Engineer: The target is the C-terminal subdomain of a tRNA uridine 5-carboxymethylaminomethyl modification enzyme from a Candidatus Acetothermia bacterium: MRSEAEIEAKYAGYLAQQERAIKRLRRLEELAIPKDIDYTMFSSLSVEGRELLSRVRPRSFGQATRIPGVSQADLSMFAIYLRR

The starting design is a 93-residue minibinder: GEVFTEEEEKLMKIFKEFHEKYDKLDKEGKEEEMKKAKSDFKKKILKELKNADSPDEILHRVMERLASIEEFSPKLNDVEFLDILVEILAELQ

A model of the two together, with the target as the first chain:
Amino acid sequence: MRSEAEIEAKYAGYLAQQERAIKRLRRLEELAIPKDIDYTMFSSLSVEGRELLSRVRPRSFGQATRIPGVSQADLSMFAIYLRR
Amino acid sequence: GEVFTEEEEKLMKIFKEFHEKYDKLDKEGKEEEMKKAKSDFKKKILKELKNADSPDEILHRVMERLASIEEFSPKLNDVEFLDILVEILAELQ
């Protein structure tokens, strides 16, 4: 049987990891999107993803993540382009 | 596509192995080993993509497949992971 101290140590490591991940996500969500961005230039995004982003024209990455229908793969590639 | 190329399968394996290893090292706080794991991951991905005509299209397809796996979907928005991919694509020109 594991001791309570061992369980608490593993749980603390998990919580610390989760806290770091949350901070990284917040930094990504605050990434600004240029007002005049041309979504047709992102050929690696899906056609649907480009159309949705062009229609909504989010001002931050966090706003983009909340658009229904924009896939996770599209969002990840979009973030890569924004951080170039 | 529904069919994986050998290149996509190899890339999928590299992503999965890195993620599992990095996640464990992160929980254990092993910062030096995490740095090495990132460097090794970059080298493996660069080796697979250096002759590709469209490396970002290949990465998009690989990420689509990873996103369909529940364990990986929320981790594709991790800025540490995304920054590694930014570096890789910059080196491929």

Where does it sit?

Analyst: Across two helical stretches of the target. One carries Q17, R20, R24, R27 and L28, the other Q72, A73, S76, M77, I80 and R83, with loop residues S44 and R84 nearby. The site thus mixes arginines with nonpolar patches. All structures and outcomes here are computed by a prediction model, not measured. Each variant is compared with the parent, the best design up to that point.

Engineer: Is the E28P+S68L+V86A variant worse at binding the target than the starting design?

Analyst: No, it is predicted to be far better, and becomes the parent. In binder helix 5, the smaller A86 keeps valine's contacts with target I80 and R84 and adds R83. Loop residue P28 only grazes target R20, and L68 in helix 3 makes no lasting contact. Binder Y22 and D26 now engage target R24, while D26 and K27 stop packing against target Q17. Alanine may allow closer seating and proline may stiffen the loop, but no single replacement can be credited.

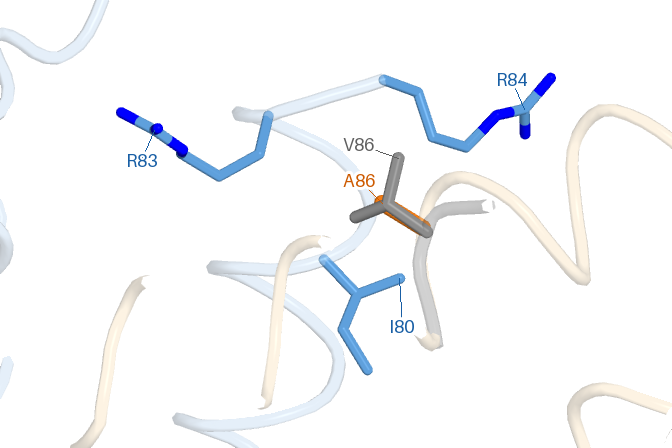
V86A beside target I80, R83 and R84, with the old side chain gray, the new one orange and target residues blue. Each close-up shows one of several predicted models, with close polar atoms joined by dashes; the discussion ignores those that don't recur across predictions.

Engineer: Does K27L make the binder stick better?

Analyst: Yes, predicted binding improves, and K27L joins the parent. In this binder loop, lysine only brushes target R20, whereas leucine rests against target Q17. Removing a positive charge near an arginine and adding nonpolar packing probably outweighs the loss of binder D26's backbone hydrogen bond to R20.

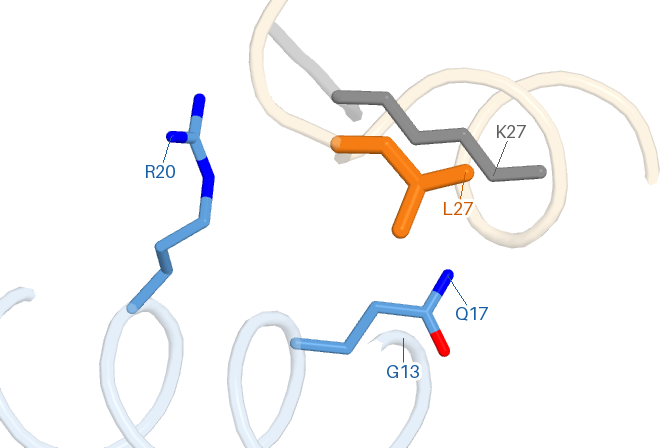
K27L with target G13, Q17 and R20.

Engineer: Would L46V+E64Q+E80N be a stronger or a weaker candidate?

Analyst: Weaker, the prediction suggests, so the parent stays. Binder position 46 in helix 2 has no persistent contact either way, and Q64 in helix 3 lies against target A73 as glutamate does. In helix 5, N80 exchanges a salt bridge to target R27 for a hydrogen bond. The lost charge pairing is a plausible cause, though the replacements are not separated here.

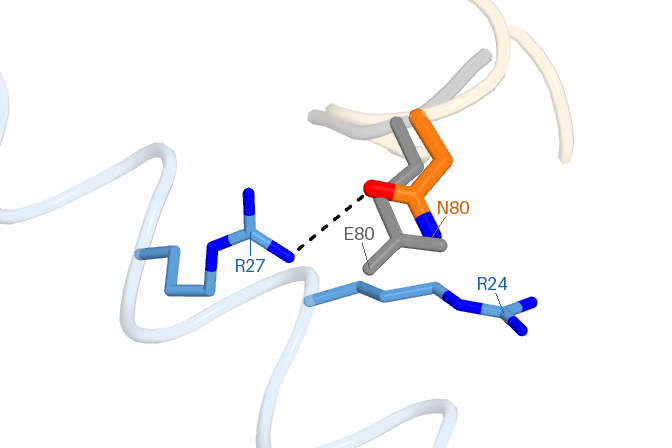
E80N with target R24 and R27.

Engineer: Does D26S+D56H+L85E weaken or strengthen the association?

Analyst: It weakens it greatly in the model, which finds no reliable docking arrangement. In the parent, binder D26 forms salt bridges with target R20 and R24, D56 in helix 3 hydrogen-bonds to target Y81, and L85 in helix 5 packs against target I80. Removing the acids and putting a charge against isoleucine could each hurt.

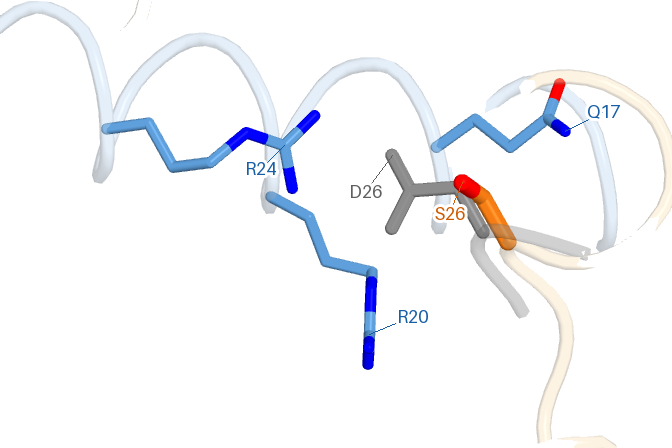
D26S with target Q17, R20 and R24, the variant laid onto the parent's pose.

Engineer: Is D26L+D56K+E80N worse at binding than the parent?

Analyst: Yes, far worse by prediction, and the binder cannot be placed with confidence. The replacements remove the binder's acidic partners for target R20, R24 and R27, and reverse the charge beside target Y81. That likely suits an arginine-rich site poorly, but there are no dependable new contacts to examine.

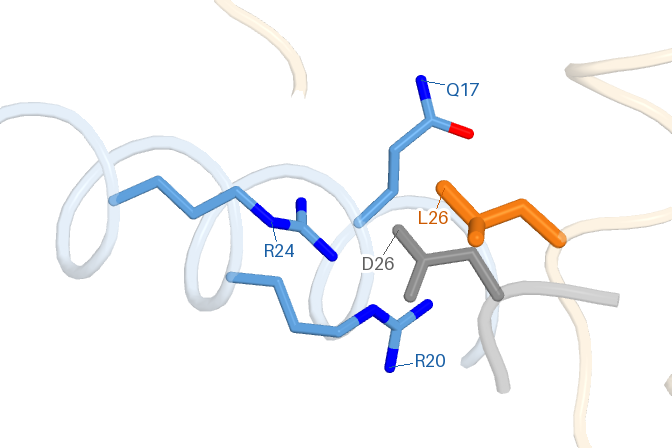
D26L with target Q17, R20 and R24.

Engineer: Does D56E+N77L+A86I improve binding?

Analyst: No, computed binding gets much worse. The longer E56 leaves target S44 and Y81 for M77. In binder helix 4, L77 gives up a hydrogen bond to target Q72 and lies against target L28, F61 and L75. The bulkier I86 loses target R84. Binder A67 and L76 also let go of Q72, so disrupted polar anchoring may matter, although the blame cannot be divided.

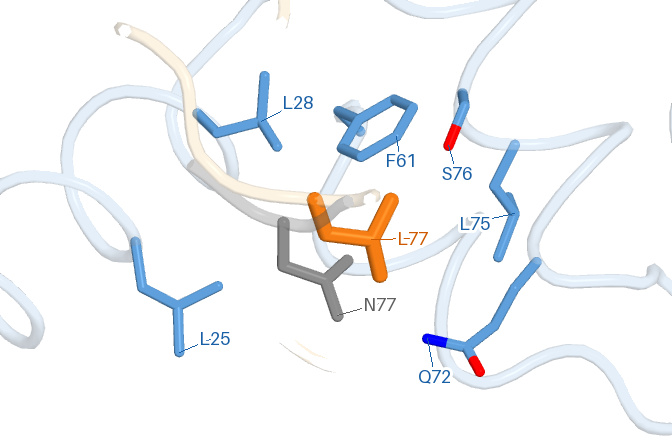
N77L among target L25, L28, F61, Q72, L75 and S76.

Engineer: Is D26S+E57W+N77T a stronger or a weaker prospect?

Analyst: Much weaker, it seems from the model, and the binder docks differently. In the parent, binder D26 pairs with target R20 and R24, E57 in helix 3 touches target S44, and N77 hydrogen-bonds to target Q72. None of the new side chains holds a contact. Losing these widely spaced anchors together may be what lets the pose change.

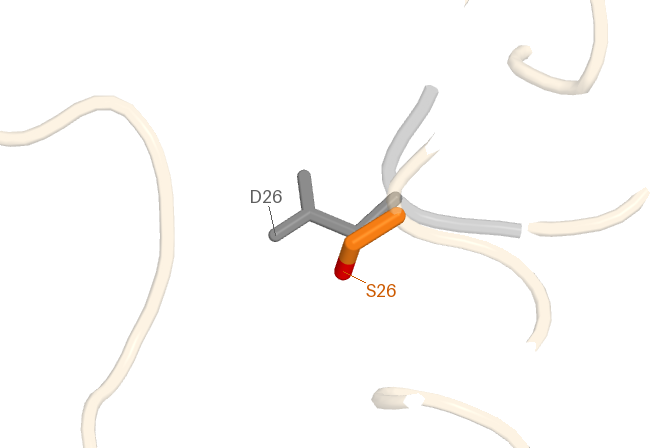
D26S, with the parent laid onto the new pose and no target residue near enough to draw.

Engineer: Does L27E+A67S+L85M strengthen or weaken the association?

Analyst: It is predicted to weaken it sharply. Binder E27 loses leucine's packing on target Q17 and only skims R20, so an acid near an arginine does not guarantee a salt bridge. S67 in helix 3 and M85 keep their contacts with target Q72 and I80, respectively. Elsewhere, binder E80 loses its salt bridge to target R27. The result fits a preference for leucine at binder position 27 without isolating it.

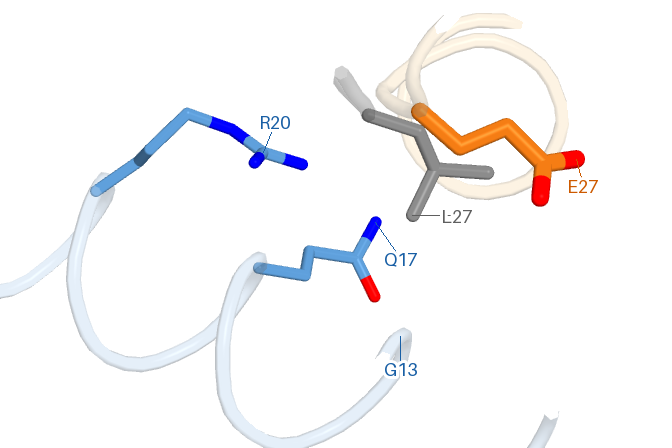
L27E with target G13, Q17 and R20.

Engineer: Does L27S+L59Y+D78T bind worse than the parent?

Analyst: Yes, the prediction is far worse, with no trustworthy pose. In the parent, binder L27 packs against target Q17, L59 in helix 3 against target M77, and loop residue D78 forms a salt bridge with target R24. Serine offers less packing surface, tyrosine may crowd the methionine, and threonine has no charge. Any of these could contribute.

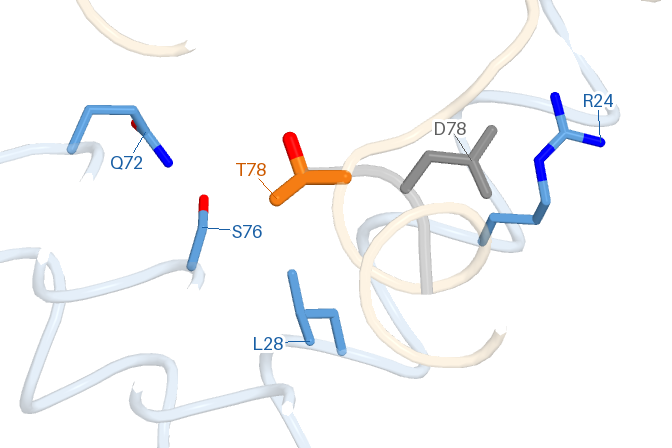
D78T with target R24, L28, Q72 and S76, the variant laid onto the parent's pose.

Engineer: Does Q93L help the binder stick?

Analyst: No, predicted binding stays roughly where it is, and the parent is kept. At the binder's C-terminus, leucine packs against target R84, which glutamine hardly reaches. A contact at such an exposed, probably mobile end may add little.

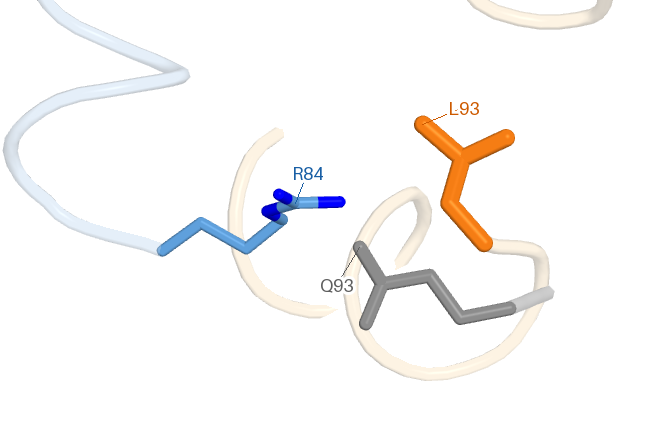
Q93L with target R84.

Engineer: Would V79E make a stronger or a weaker candidate?

Analyst: A weaker one, according to the model. Binder V79 in helix 5 nestles among target R24, R27, L28 and R83. Glutamate gains salt bridges to R27 and R83 but loses L28. Meanwhile, binder D26 loses its salt bridge to target R24, and binder Y22 and L27 lose packing contacts. The new charge pairs apparently do not repay the lost nonpolar fit and the disturbance nearby.

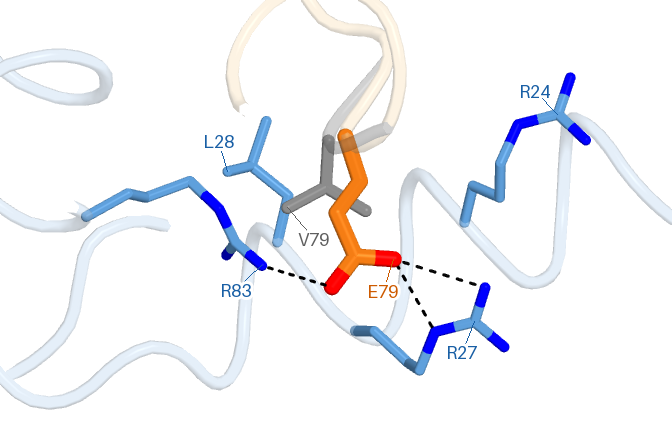
V79E among target R24, R27, L28 and R83.

Engineer: Does E80N alone weaken or strengthen the association?

Analyst: It weakens the computed association greatly. Binder N80 still lies against target R24, but the salt bridge to R27 is gone, and binder V79 loses that arginine too. This suggests the longer, charged glutamate holds R27 in place. The drop is milder in L46V+E64Q+E80N, where asparagine hydrogen-bonds to R27, though whether that explains the difference is uncertain.

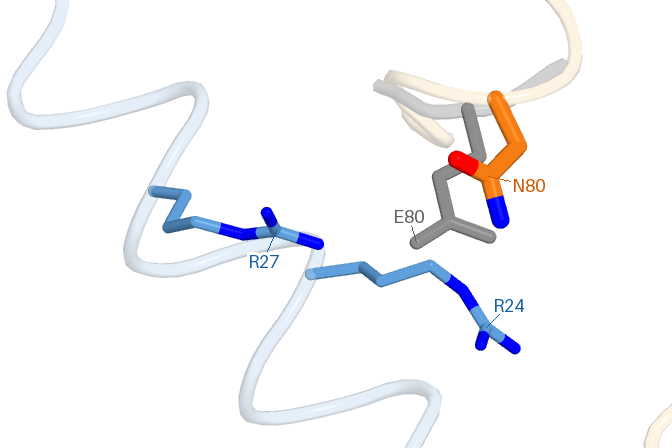
E80N with target R24 and R27.

Engineer: Is N77L by itself worse than the parent?

Analyst: Yes, it is predicted to be worse. Leucine packs against target L28, F61, Q72 and L75 but cannot make asparagine's hydrogen bond to Q72. Binder S73 takes up hydrogen bonding to Q72, while binder L76 loses its backbone bond to it and A67 loses its packing. The original polar arrangement seems worth more than the added hydrophobic contact.

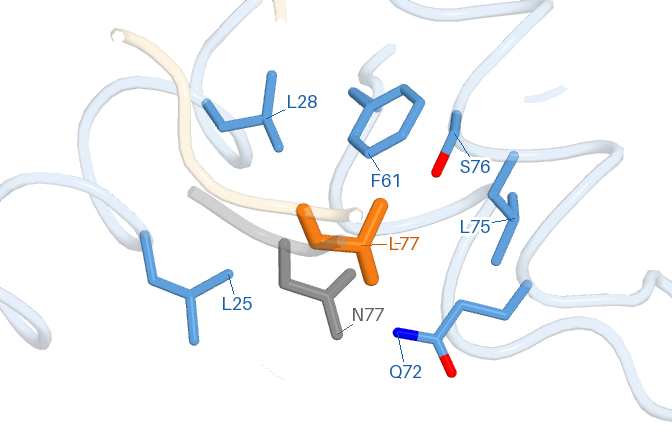
N77L among target L25, L28, F61, Q72, L75 and S76.

Engineer: Does D26W make the binder hold on better?

Analyst: No, modelled binding is far worse. Tryptophan lies against target Q17 and R20 but forfeits the salt bridges to R20 and R24. Binder Y22 also loses target R24, and binder D23 loses its backbone hydrogen bond to Q17. Every variant replacing D26 fares much worse, and this single replacement supports the inference that the small acid anchors the loop.

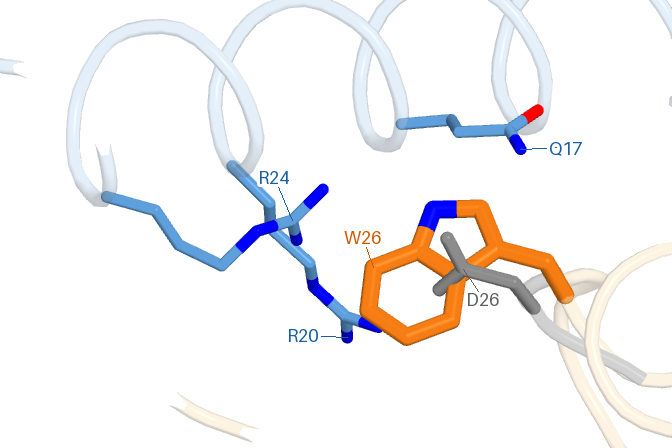
D26W with target Q17, R20 and R24, the parent laid onto the new pose.

Engineer: Is L85W a stronger or a weaker candidate?

Analyst: Weaker, by prediction. Tryptophan packs against target I80 just as leucine does, while binder L76 loses its backbone hydrogen bond to target Q72 and binder L82 gains contact with target S76. The larger ring may shift the fit, but the contacts give no clear explanation.

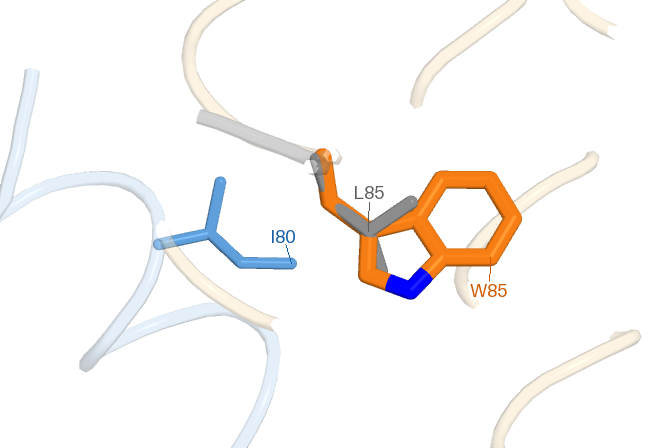
L85W with target I80.

Engineer: Does A90F strengthen or weaken the association?

Analyst: Neither, in the model, so the parent stands. Late in binder helix 5, alanine packs against target R84, while phenylalanine makes only glancing contact. This edge position seems to tolerate bulk without benefiting from it.

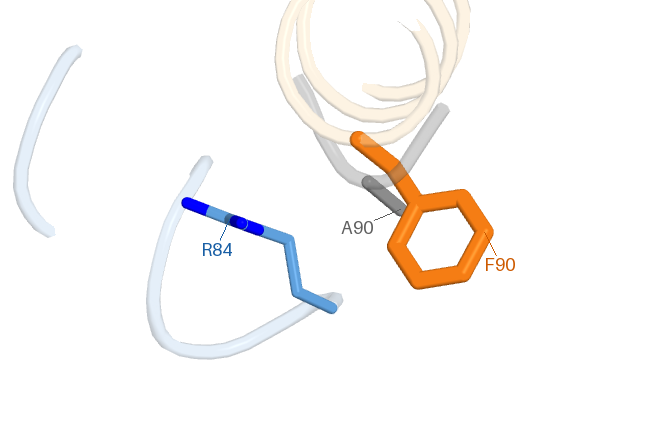
A90F with target R84.

Engineer: Is D26P+L85D+L89R worse at binding than the parent?

Analyst: Yes, it is expected to be far worse, and no convincing complex emerges. Proline removes binder D26's charge, and aspartate replaces the leucine that covers target I80. Arginine adds positive charge where binder L89, in helix 5, lightly touches target M77, I80 and R84. Each looks chemically unfavorable, but their effects cannot be separated.

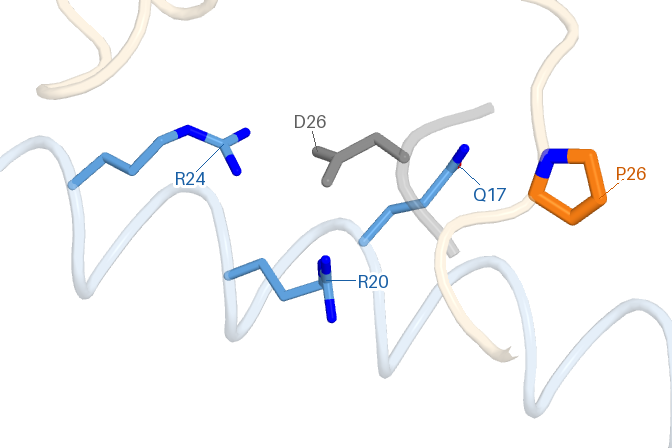
D26P with target Q17, R20 and R24, the variant laid onto the parent's pose.

Engineer: Which design comes out best overall?

Analyst: The one carrying K27L+E28P+S68L+V86A. It is predicted to bind far better than the starting design, with a confidently modelled interface. Its sequence is: GEVFTEEEEKLMKIFKEFHEKYDKLDLPGKEEEMKKAKSDFKKKILKELKNADSPDEILHRVMERLALIEEFSPKLNDVEFLDILAEILAELQ

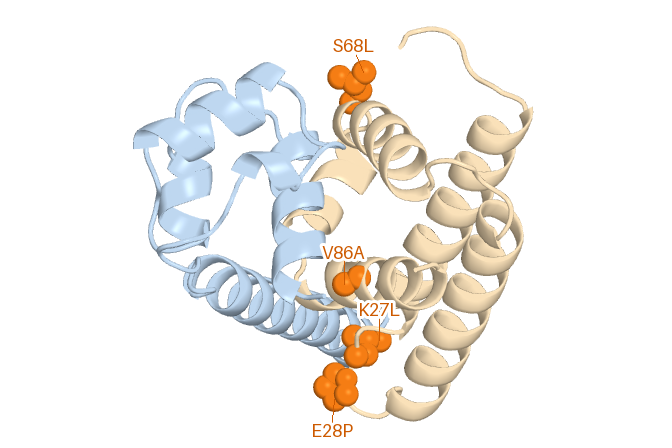
The whole final complex, with the target pale blue, the binder pale orange and side chains that differ from the start as orange spheres.

Engineer: What does this target want from a binder?

Analyst: The predictions favor acids placed to meet its arginines. The clearest cases are binder D26, facing target R20 and R24, and binder E80, facing target R27. Binder D78 and D83 also pair with target R24 and R83, though neither is tested alone.

Between those charges, the predictions favor modestly sized nonpolar side chains: binder L27 on target Q17, V79 against target L28, and L85 on target I80. Binder A86 sits beside I80 too, but its benefit is seen only in combination. Binder position 77 prefers asparagine, which hydrogen-bonds to target Q72, over leucine. Helix 3 completes the modelled interface, with binder D56 and H60 hydrogen-bonding to target Y81 and D74, although their individual worth is unresolved.

The predictions argue against neutralizing binder D26 or E80, putting an acid at 79, or enlarging 85 to tryptophan. Extra hydrophobic surface at binder positions 90 and 93 brings no predicted gain.